The binder covers a largely oily, helix-lined surface of the target, a CBS domain-containing protein from Actinomycetota, with acidic and basic side chains set around the greasy patches. The binder is a three-helix minibinder of 91 residues. Every structure here was modelled and every outcome computed, so each effect on binding is a prediction, not a measurement.

Target sequence: MARWGGWARASDGLPGDVQVRDVMTPAPETVTLDAPLTAVARLMAEKNIGDVIVVEPGTERVAGIVTDRDIAIRAVAEGRNPDTTTVEEIFSRDLVAAGPADSVRRVIDLMEDLKVRRLPVVEADRAVGIVSLGDLAVETNVGSAIAEISAAAPDR

Starting binder sequence: SSLLERLFRAFRRYLREEIDEYRERFERMRERGELDPEELRELAERFEHLAEKAERAAERIREEDPDAAEEFEELREEALEHYRALRRLLQ

This is the structural model for those sequences.
Amino acid sequence: MARWGGWARASDGLPGDVQVRDVMTPAPETVTLDAPLTAVARLMAEKNIGDVIVVEPGTERVAGIVTDRDIAIRAVAEGRNPDTTTVEEIFSRDLVAAGPADSVRRVIDLMEDLKVRRLPVVEADRAVGIVSLGDLAVETNVGSAIAEISAAAPDR
Amino acid sequence: SSLLERLFRAFRRYLREEIDEYRERFERMRERGELDPEELRELAERFEHLAEKAERAAERIREEDPDAAEEFEELREEALEHYRALRRLLQ
């Protein structure tokens, strides 16, 4: 698959589809299992995000995801001290993610089905990126690539 | 629907939901009589950013789907109305 940056695309016999690795934002934000919830909430506020990928300390292998809803329901509603409660105590092990070789079509399908605007991108248990609806729709280079793919296929 | 049409339909839904959420946040602030200028500024900035996203989406989709572009322009105008109302309160 040709690399992003030159608007290259594969033939229609392969995904003329752009791959997730070509449009994702690399180096996603993560927190470790032993992080206190206060640190997670601060990161969420600073980056204006509602979920954060959870990784194992040391290895950085993906363990799951933690959301602002997890913190509200599983910690605050239960009277837990966010300074001493860790991510490990409340995070979700069920992470829905895309792979870097997945097509953008698959990502759009997942976002529609799950009603989410962002998906982590995971390869070999490591978080390698984030793909978002906003980036797909309004980033000039990504939006143009998707438009070219649509124009090359017959309408309908 | 084409992949492009599906993408922009999903993004329009997202922008609609964000505008509704921020409008409700402002309504709660008004009902409580808690019109903190810093919170009003933050809310105005969020509407401004939503209007910018809607404008860019309209530009991107206009040639492919002019009706969809008009829908994004309507979202842009709605976000700007909220932005301007908040800015008047901050004067």
């Amino acid at each position: 698959m040709a690399r992003w940056g030159g608007w290259a695309r594969a033939s229609d016999g392969l995904p003329g589809d752009v791959q997730v690795r070509d449009v994702m934002t690399p180096a996603p934000e993560t927190v470790t299992l032993d992080a206190p919830l206060t640190a997670v909430a601060r990161l969420m506020a600073e980056k204006n995000i509602g979920d954060v990928i959870v990784v194992e300390p040391g290895t950085e292998r993906v363990a799951g995801i933690v959301t602002d809803r997890d913190i509200a329901i599983r910690a605050v509603a239960e009277g837990r001290n966010p300074d001493t409660t860790t991510v490990e105590e409340i995070f979700s092990r069920d992470l829905v993610a895309a792979g870097p070789a997945d097509s953008v079509r698959r990502v759009i399908d997942l976002m529609e089905d799950l009603k989410v605007r962002r998906l982590p991108v995971v390869e070999a248990d490591r978080a390698v990126g984030i793909v978002s609806l906003g980036d797909l729709a309004v980033e000039t280079n990504v939006g143009s690539a998707i438009a070219e793919i649509s124009a090359a296929a017959p309408d309908r | 629907s084409s992949l492009l049409e599906r993408l922009f339909r999903a993004f329009r839904r997202y922008l609609r939901e964000e505008i509704d959420e921020y409008r409700e946040r402002f309504e709660r602030m008004r009902e409580r009589g808690e019109l903190d200028p810093e919170e009003l500024r933050e809310l105005a900035e969020r509407f401004e950013h939503l209007a910018e996203k809607a404008e860019r989406a309209a530009e991107r989709i206009r040639e492919e789907d002019p009706d969809a572009a008009e829908e994004f322009e309507e979202l842009r105008e709605e976000a700007l109305e909220h932005y301007r109302a908040l800015r008047r309160l901050l004067q």

Helix 1 of the starting binder supplied most of the modelled contacts. Leu3, Leu4 and Leu7 covered target residues Arg105, Ile108, Leu136, Ala137 and Ile146. Phe8 and Phe11 lay over the stretch from Leu133 to Val138, where Ala10 touched Leu133. Among the charged residues, binder Arg6 paired with target Asp109 and Glu112, though close to the like charge of Arg105, and binder Glu18 paired with target Arg117, which Tyr14 also touched. Helix 2 added Arg46 at target Asn48, Arg56 at Val138 and Arg60 at Gly143. This binder was the first template.

## Trial 1: L4V + F11I + R46A

The mutant carried L4V and F11I in helix 1 and R46A in helix 2. It ranked far worse, and the template was kept. In the template, Leu4 met target Ile146, Phe11 covered Leu133, Gly134, Ala137 and Val138, and Arg46 hydrogen-bonded to Asn48. The model gave no reliable placement for the mutant, so its new contacts are unknown. One plausible factor is that Ile11 was smaller than Phe11 and could cover less of the oily patch.

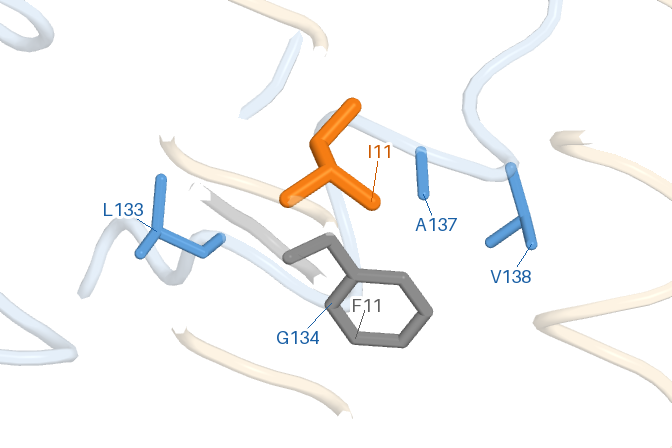
Close-up of F11I near target residues Leu133, Gly134, Ala137 and Val138, with the old side chain in gray, the new one in orange and the target in blue. These views use one predicted model apiece and draw its polar contacts as dashes; only those that persist from model to model count as bonds in the text.

## Trial 2: R6F + F8W + R60N

R6F and F8W changed helix 1, and R60N changed helix 2. Together they were predicted to be very harmful, and the template stayed. Arg6 had paired with target Asp109 and Glu112, Phe8 had touched Ala137, and Arg60 had touched Gly143. No dependable complex was modelled for the mutant. Loss of the positive charge at position 6, opposite two acids, probably contributed, but the three edits cannot be separated.

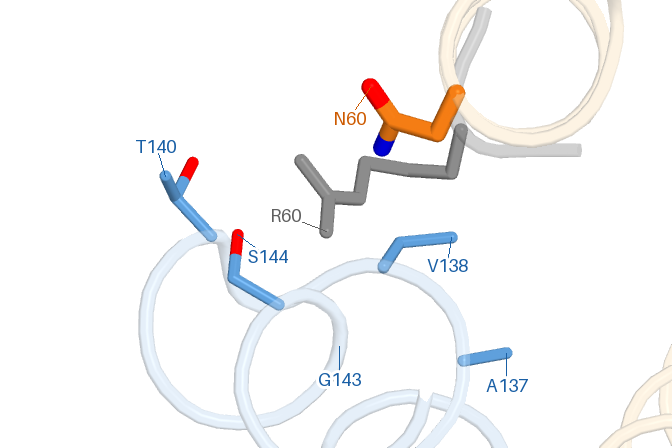
Close-up of R60N, laid onto the earlier design's pose, near target residues Ala137, Val138, Thr140, Gly143 and Ser144.

## Trial 3: L7M + R56L + R60D

This mutant combined L7M in helix 1 with R56L and R60D in helix 2. It ranked far worse than the template, which was retained. Leu7 had covered target Ile108, Leu136 and Ala137, while Arg56 and Arg60 had touched Val138 and Gly143. The mutant's position on the target could not be modelled with confidence. The old contacts do not show which edit mattered most.

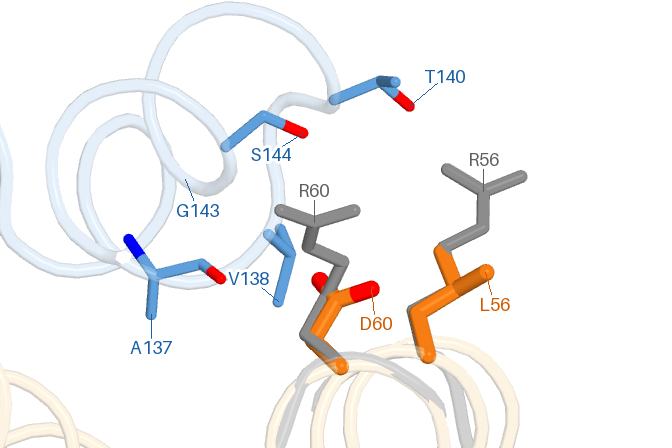
Close-up of R60D and R56L, laid onto the earlier design's pose, near target residues Ala137, Val138, Thr140, Gly143 and Ser144.

## Trial 4: R6E + F8L

Both edits, R6E and F8L, fell in helix 1. The pair was predicted to be very harmful and was dropped. Arg6 had formed salt bridges with target Asp109 and Glu112, and Phe8 had touched Ala137. Again there was no trustworthy pose for the mutant. Glu6 would have set a negative charge facing those two acids, a likely source of repulsion, although F8L may also have played a part.

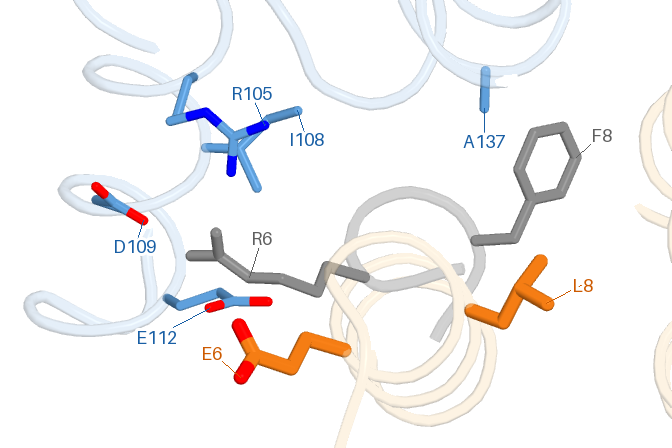
Close-up of R6E and F8L, laid onto the earlier design's pose, near target residues Arg105, Ile108, Asp109, Glu112 and Ala137.

## Trial 5: L4I + A10M

L4I and A10M both altered helix 1. The mutant ranked far better and became the new template, carrying both edits forward. The contact at position 4 moved from target Ile146 to Ser150. Position 10 kept Leu133 and added Glu112. Nearby, Leu7 gained Ile146 as Leu3 lost it. The longer, oily Met10 probably covered more surface than Ala10, but the gain belongs to the pair.

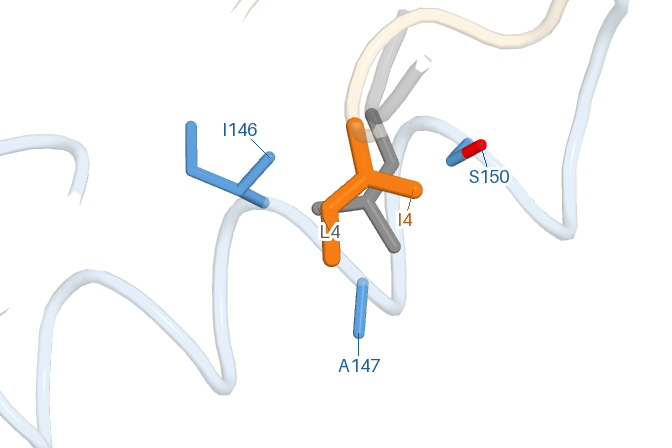
Close-up of L4I near target residues Ile146, Ala147 and Ser150.

## Trial 6: L3F + Y14M + R46N

L3F and Y14M lay in helix 1, and R46N in helix 2. The mutant ranked worse, so the template remained. Phe3 kept target Arg105 and Ile108 and gained Ile146, but lost Ile149 and Ser150. Met14 kept Arg117 and added Leu133. Asn46 lost both the hydrogen bond and the packing that Arg46 had made with Asn48, perhaps because its side chain is shorter.

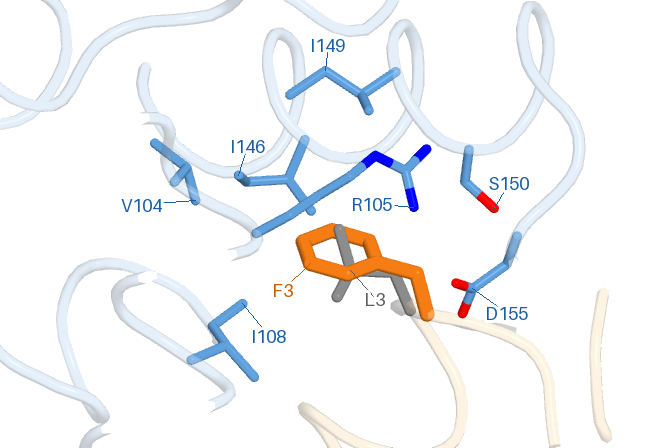
Close-up of L3F near target residues Val104, Arg105, Ile108, Ile146, Ile149, Ser150 and Asp155.

## Trial 7: Y22N + R46T + R60T

Y22N sat in helix 1, while R46T and R60T sat in helix 2. Together they were predicted to be harmful, and none was kept. Tyr22 had made only marginal contact with target Asn48, and Asn22 made none. Thr46 lost Asn48 altogether. Thr60 still touched Gly143 but lost Arg60's hydrogen bonds to the backbone of Ala137 and Glu139. Leu3 gained Ile146. The lost polar contacts probably outweighed that gain.

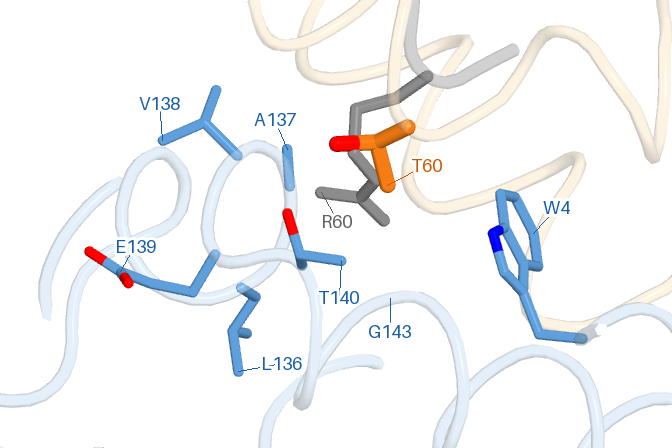
Close-up of R60T near target residues Trp4, Leu136, Ala137, Val138, Glu139, Thr140 and Gly143.

## Trial 8: L3Y + F11H

The edits L3Y and F11H were both in helix 1. This mutant ranked worse, leaving the template in place. Tyr3 gained target Asp12, Leu14 and Asp109, including a hydrogen bond to Asp109, but gave up Ile149 and Ser150. His11 kept only Ala137 of Phe11's four contacts. The whole pose shifted: Tyr14 and Arg60 gained contacts, while Ile4 lost Ser150 and Leu7 lost Ile146. Histidine, more polar than phenylalanine, was probably a poorer match for the oily patch.

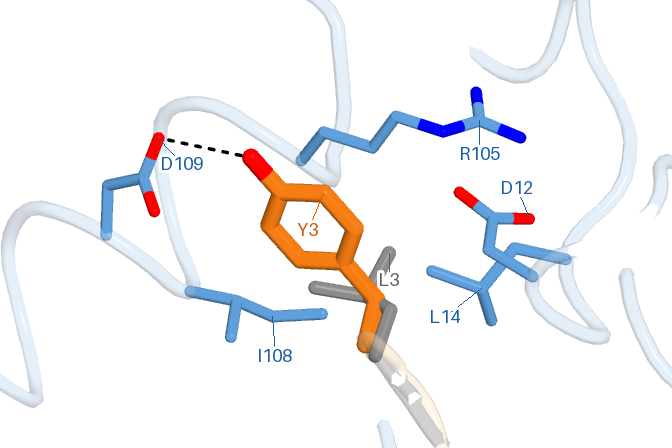
Close-up of L3Y, with the old binder laid onto the new pose, near target residues Asp12, Leu14, Arg105, Ile108 and Asp109.

## Trial 9: F8V + R60N

F8V changed helix 1 and R60N changed helix 2. The mutant ranked far worse and was set aside. In the template, Phe8 touched target Ala137, while Arg60 packed against Gly143 and hydrogen-bonded to the backbone of Ala137 and Glu139. The mutant's contacts could not be modelled reliably. Asn60, shorter and uncharged, may have been unable to replace Arg60's reach, but F8V could equally have done the damage.

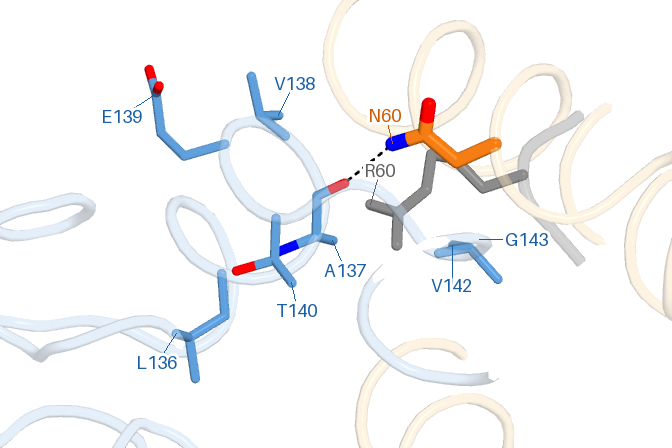
Close-up of R60N near target residues Leu136, Ala137, Val138, Glu139, Thr140, Val142 and Gly143.

## Trial 10: R6M + F8E

R6M and F8E lay two residues apart in helix 1. They were predicted to be very harmful together, and the template was unchanged. Arg6 had by then formed salt bridges with target Asp109, Glu112 and Asp155, and Phe8 still touched Ala137. The mutant had no reliable modelled position. Met6 is uncharged and could not have paired with the three acids, which probably counted against it.

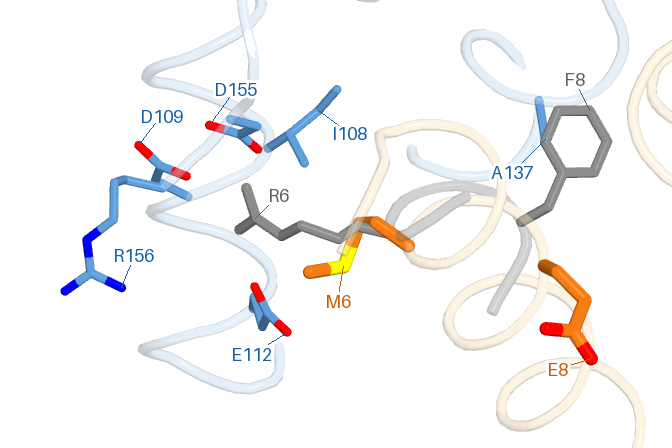
Close-up of R6M and F8E, laid onto the earlier design's pose, near target residues Ile108, Asp109, Glu112, Ala137, Asp155 and Arg156.

## Trial 11: R6Y + E18D

This mutant joined R6Y to E18D, both in helix 1. It ranked far worse, and neither edit was carried forward. Arg6 had paired with target Asp109, Glu112 and Asp155, and Glu18 with Arg117. No credible pose emerged for the mutant. Tyr6, like Met6 before it, lacked the positive charge suited to the acids, a likely handicap, though the shorter Asp18 cannot be excluded.

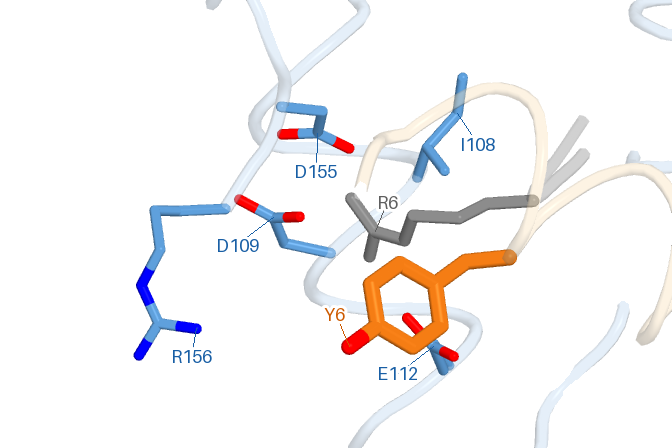
Close-up of R6Y, laid onto the earlier design's pose, near target residues Ile108, Asp109, Glu112, Asp155 and Arg156.

## Trial 12: L7Q + F8Y + R46F

L7Q and F8Y altered helix 1, and R46F altered helix 2. The trio was predicted to be very harmful, so the template stood. Leu7 had covered target Leu136, Ala137 and Ile146, Phe8 had touched Ala137, and Arg46 had held Asn48. The model could not settle on a pose. Polar Gln7 was probably ill suited to an oily site, but its share of the loss is unknown.

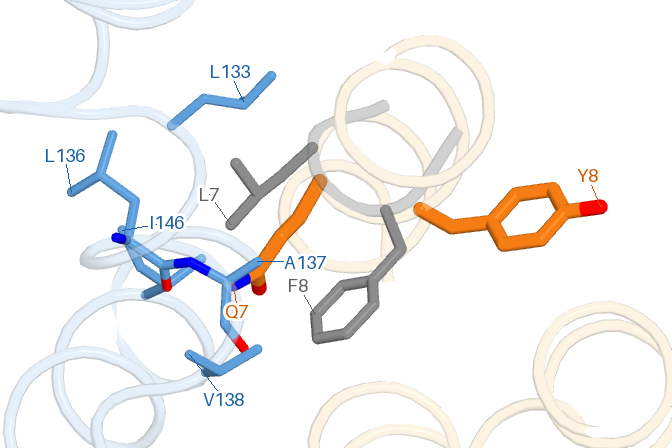
Close-up of L7Q and F8Y, laid onto the earlier design's pose, near target residues Leu133, Leu136, Ala137, Val138 and Ile146.

## Trial 13: F8H + K53R + F72Y

F8H sat in helix 1, K53R in helix 2 and F72Y in helix 3. The mutant ranked better and became the new template, with all three edits carried forward. His8 kept the contact with target Ala137. Lys53 had only grazed Val138, whereas Arg53 touched Gly134 and formed a salt bridge with Asp135. Position 72 met nothing on the target before or after. Leu3 gained Ile146 and Arg60 gained Thr140, while Glu18 lost its salt bridge with Arg117. The new charge pair at Asp135 probably helped, but no mutant isolated it.

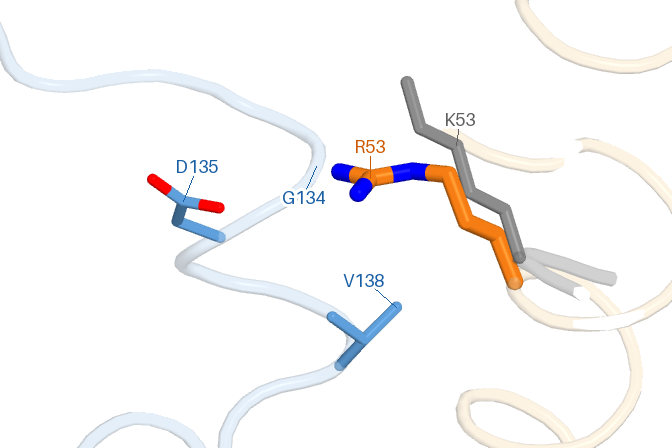
Close-up of K53R near target residues Gly134, Asp135 and Val138.

## Trial 14: S1D + H49F

S1D changed the loop before helix 1, and H49F changed helix 2. The mutant ranked about level with the template, which was kept; the edits were predicted to be harmless together. Asp1 only grazed target Asp155, and position 49 had no steady contact with either residue. Arg53 gained a hydrogen bond to the backbone of Gly134, while Leu3 lost Ile149. Such small changes fit a neutral result.

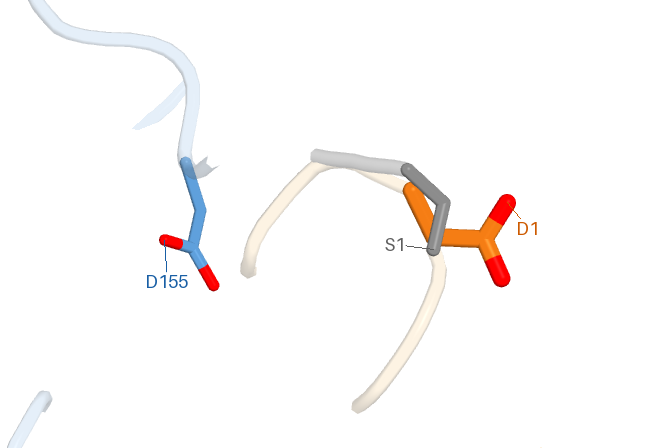
Close-up of S1D near target residue Asp155.

## Trial 15: R9K + R46Y

R9K was in helix 1 and R46Y in helix 2. Their combined effect was predicted to be close to nil, and the template was retained. Lys9 lost Arg9's salt bridge with target Glu112, and Tyr46 made only slight contact with Asn48. Elsewhere, Ser2 gained a hydrogen bond to Ser150, and Arg53 gained Val138 and a hydrogen bond to the backbone of Gly134. These gains may have offset the losses.

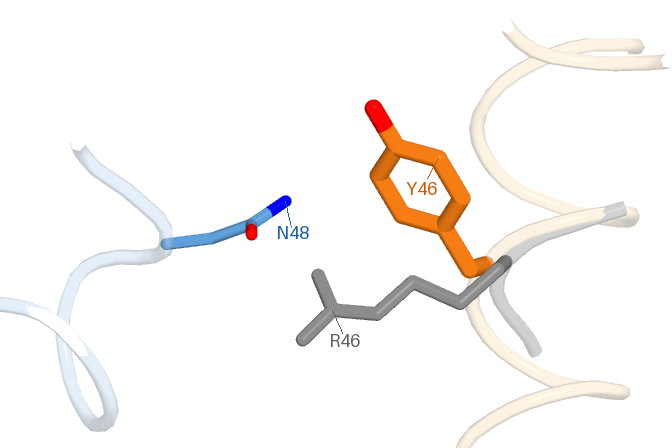
Close-up of R46Y near target residue Asn48.

## Trial 16: S2N + F11V

S2N lay in the loop before helix 1, and F11V within that helix. The mutant ranked far worse, and the template was unchanged. Asn2 made firmer contact with target Ser150 than Ser2 had. Val11 kept Leu133 and Ala137 but lost Gly134 and Val138. Glu18 regained its salt bridge with Arg117, yet Ile4 lost Ser150, Leu7 exchanged Ile146 for Leu133, and Arg9 lost Glu112. The smaller Val11 probably left part of the oily patch uncovered.

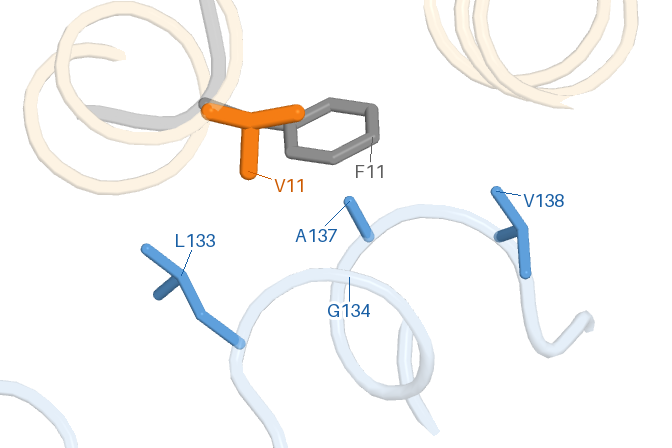
Close-up of F11V near target residues Leu133, Gly134, Ala137 and Val138.

## Trial 17: S1G + H8S

S1G was in the loop before helix 1, and H8S was in the helix. This mutant ranked worse and was not adopted. Position 1 touched nothing on the target before or after. Ser8 lost His8's contact with Ala137, Leu3 lost Ile149, and Ile4 lost Ala147 and Ser150. Serine is smaller than histidine, which may explain the lost contact at position 8.

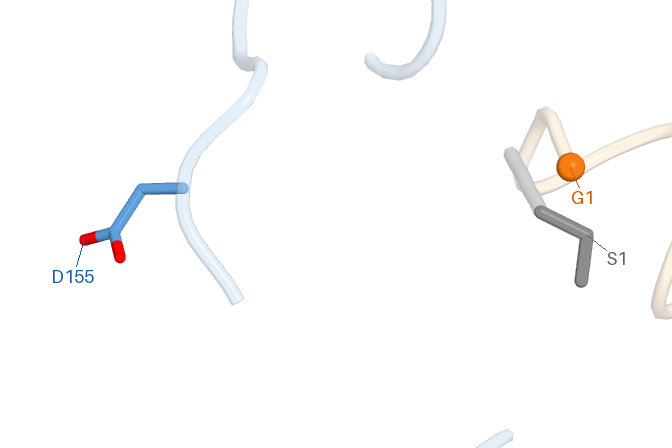
Close-up of S1G near target residue Asp155.

## The best design and what the target wants

The best design was the mutant from Trial 13, which carried L4I, F8H, A10M, K53R and F72Y relative to the starting binder. It ranked far better than the start, and its interface was modelled with confidence.

Best binder sequence: SSLIERLHRMFRRYLREEIDEYRERFERMRERGELDPEELRELAERFEHLAERAERAAERIREEDPDAAEEYEELREEALEHYRALRRLLQ

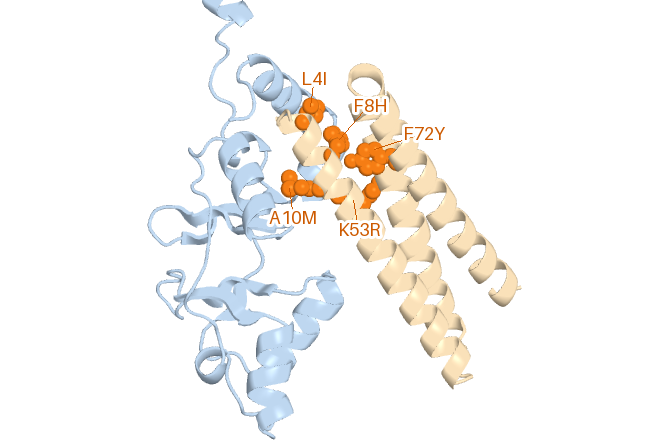
The whole final complex, with the target in pale blue, the binder in pale orange and the side chains that differ from the start as orange spheres.

The predictions favor a binder whose helix 1 carries an oily face. Leu3, Ile4 and Leu7 suited the surface around target Ile108, Leu136, Ala137, Ile146 and Ser150, and Met10 suited Leu133 and Glu112. Phe11 looked most important for the patch from Leu133 to Val138: Ile, His and Val all ranked worse there, though always beside other edits.

Arginine was favored at position 6, facing Asp109 and Glu112. Phe, Glu, Met and Tyr all came with large predicted losses, again never alone. Arg53 suited Asp135, and Arg60 seemed worth keeping, since mutants with Asn, Asp or Thr there all fell behind. Position 8 was harder to read. His appeared in a better mutant, while Trp, Leu, Val, Glu, Tyr and Ser appeared only in worse ones, and contact with Ala137 alone does not explain the pattern.

Other positions looked more forgiving. R9K and R46Y were tolerated together, and the Glu18 salt bridge with Arg117 was absent from the best design. The predictions advise against removing the positive charge at position 6, shrinking or adding polarity at position 11, and shortening Arg60.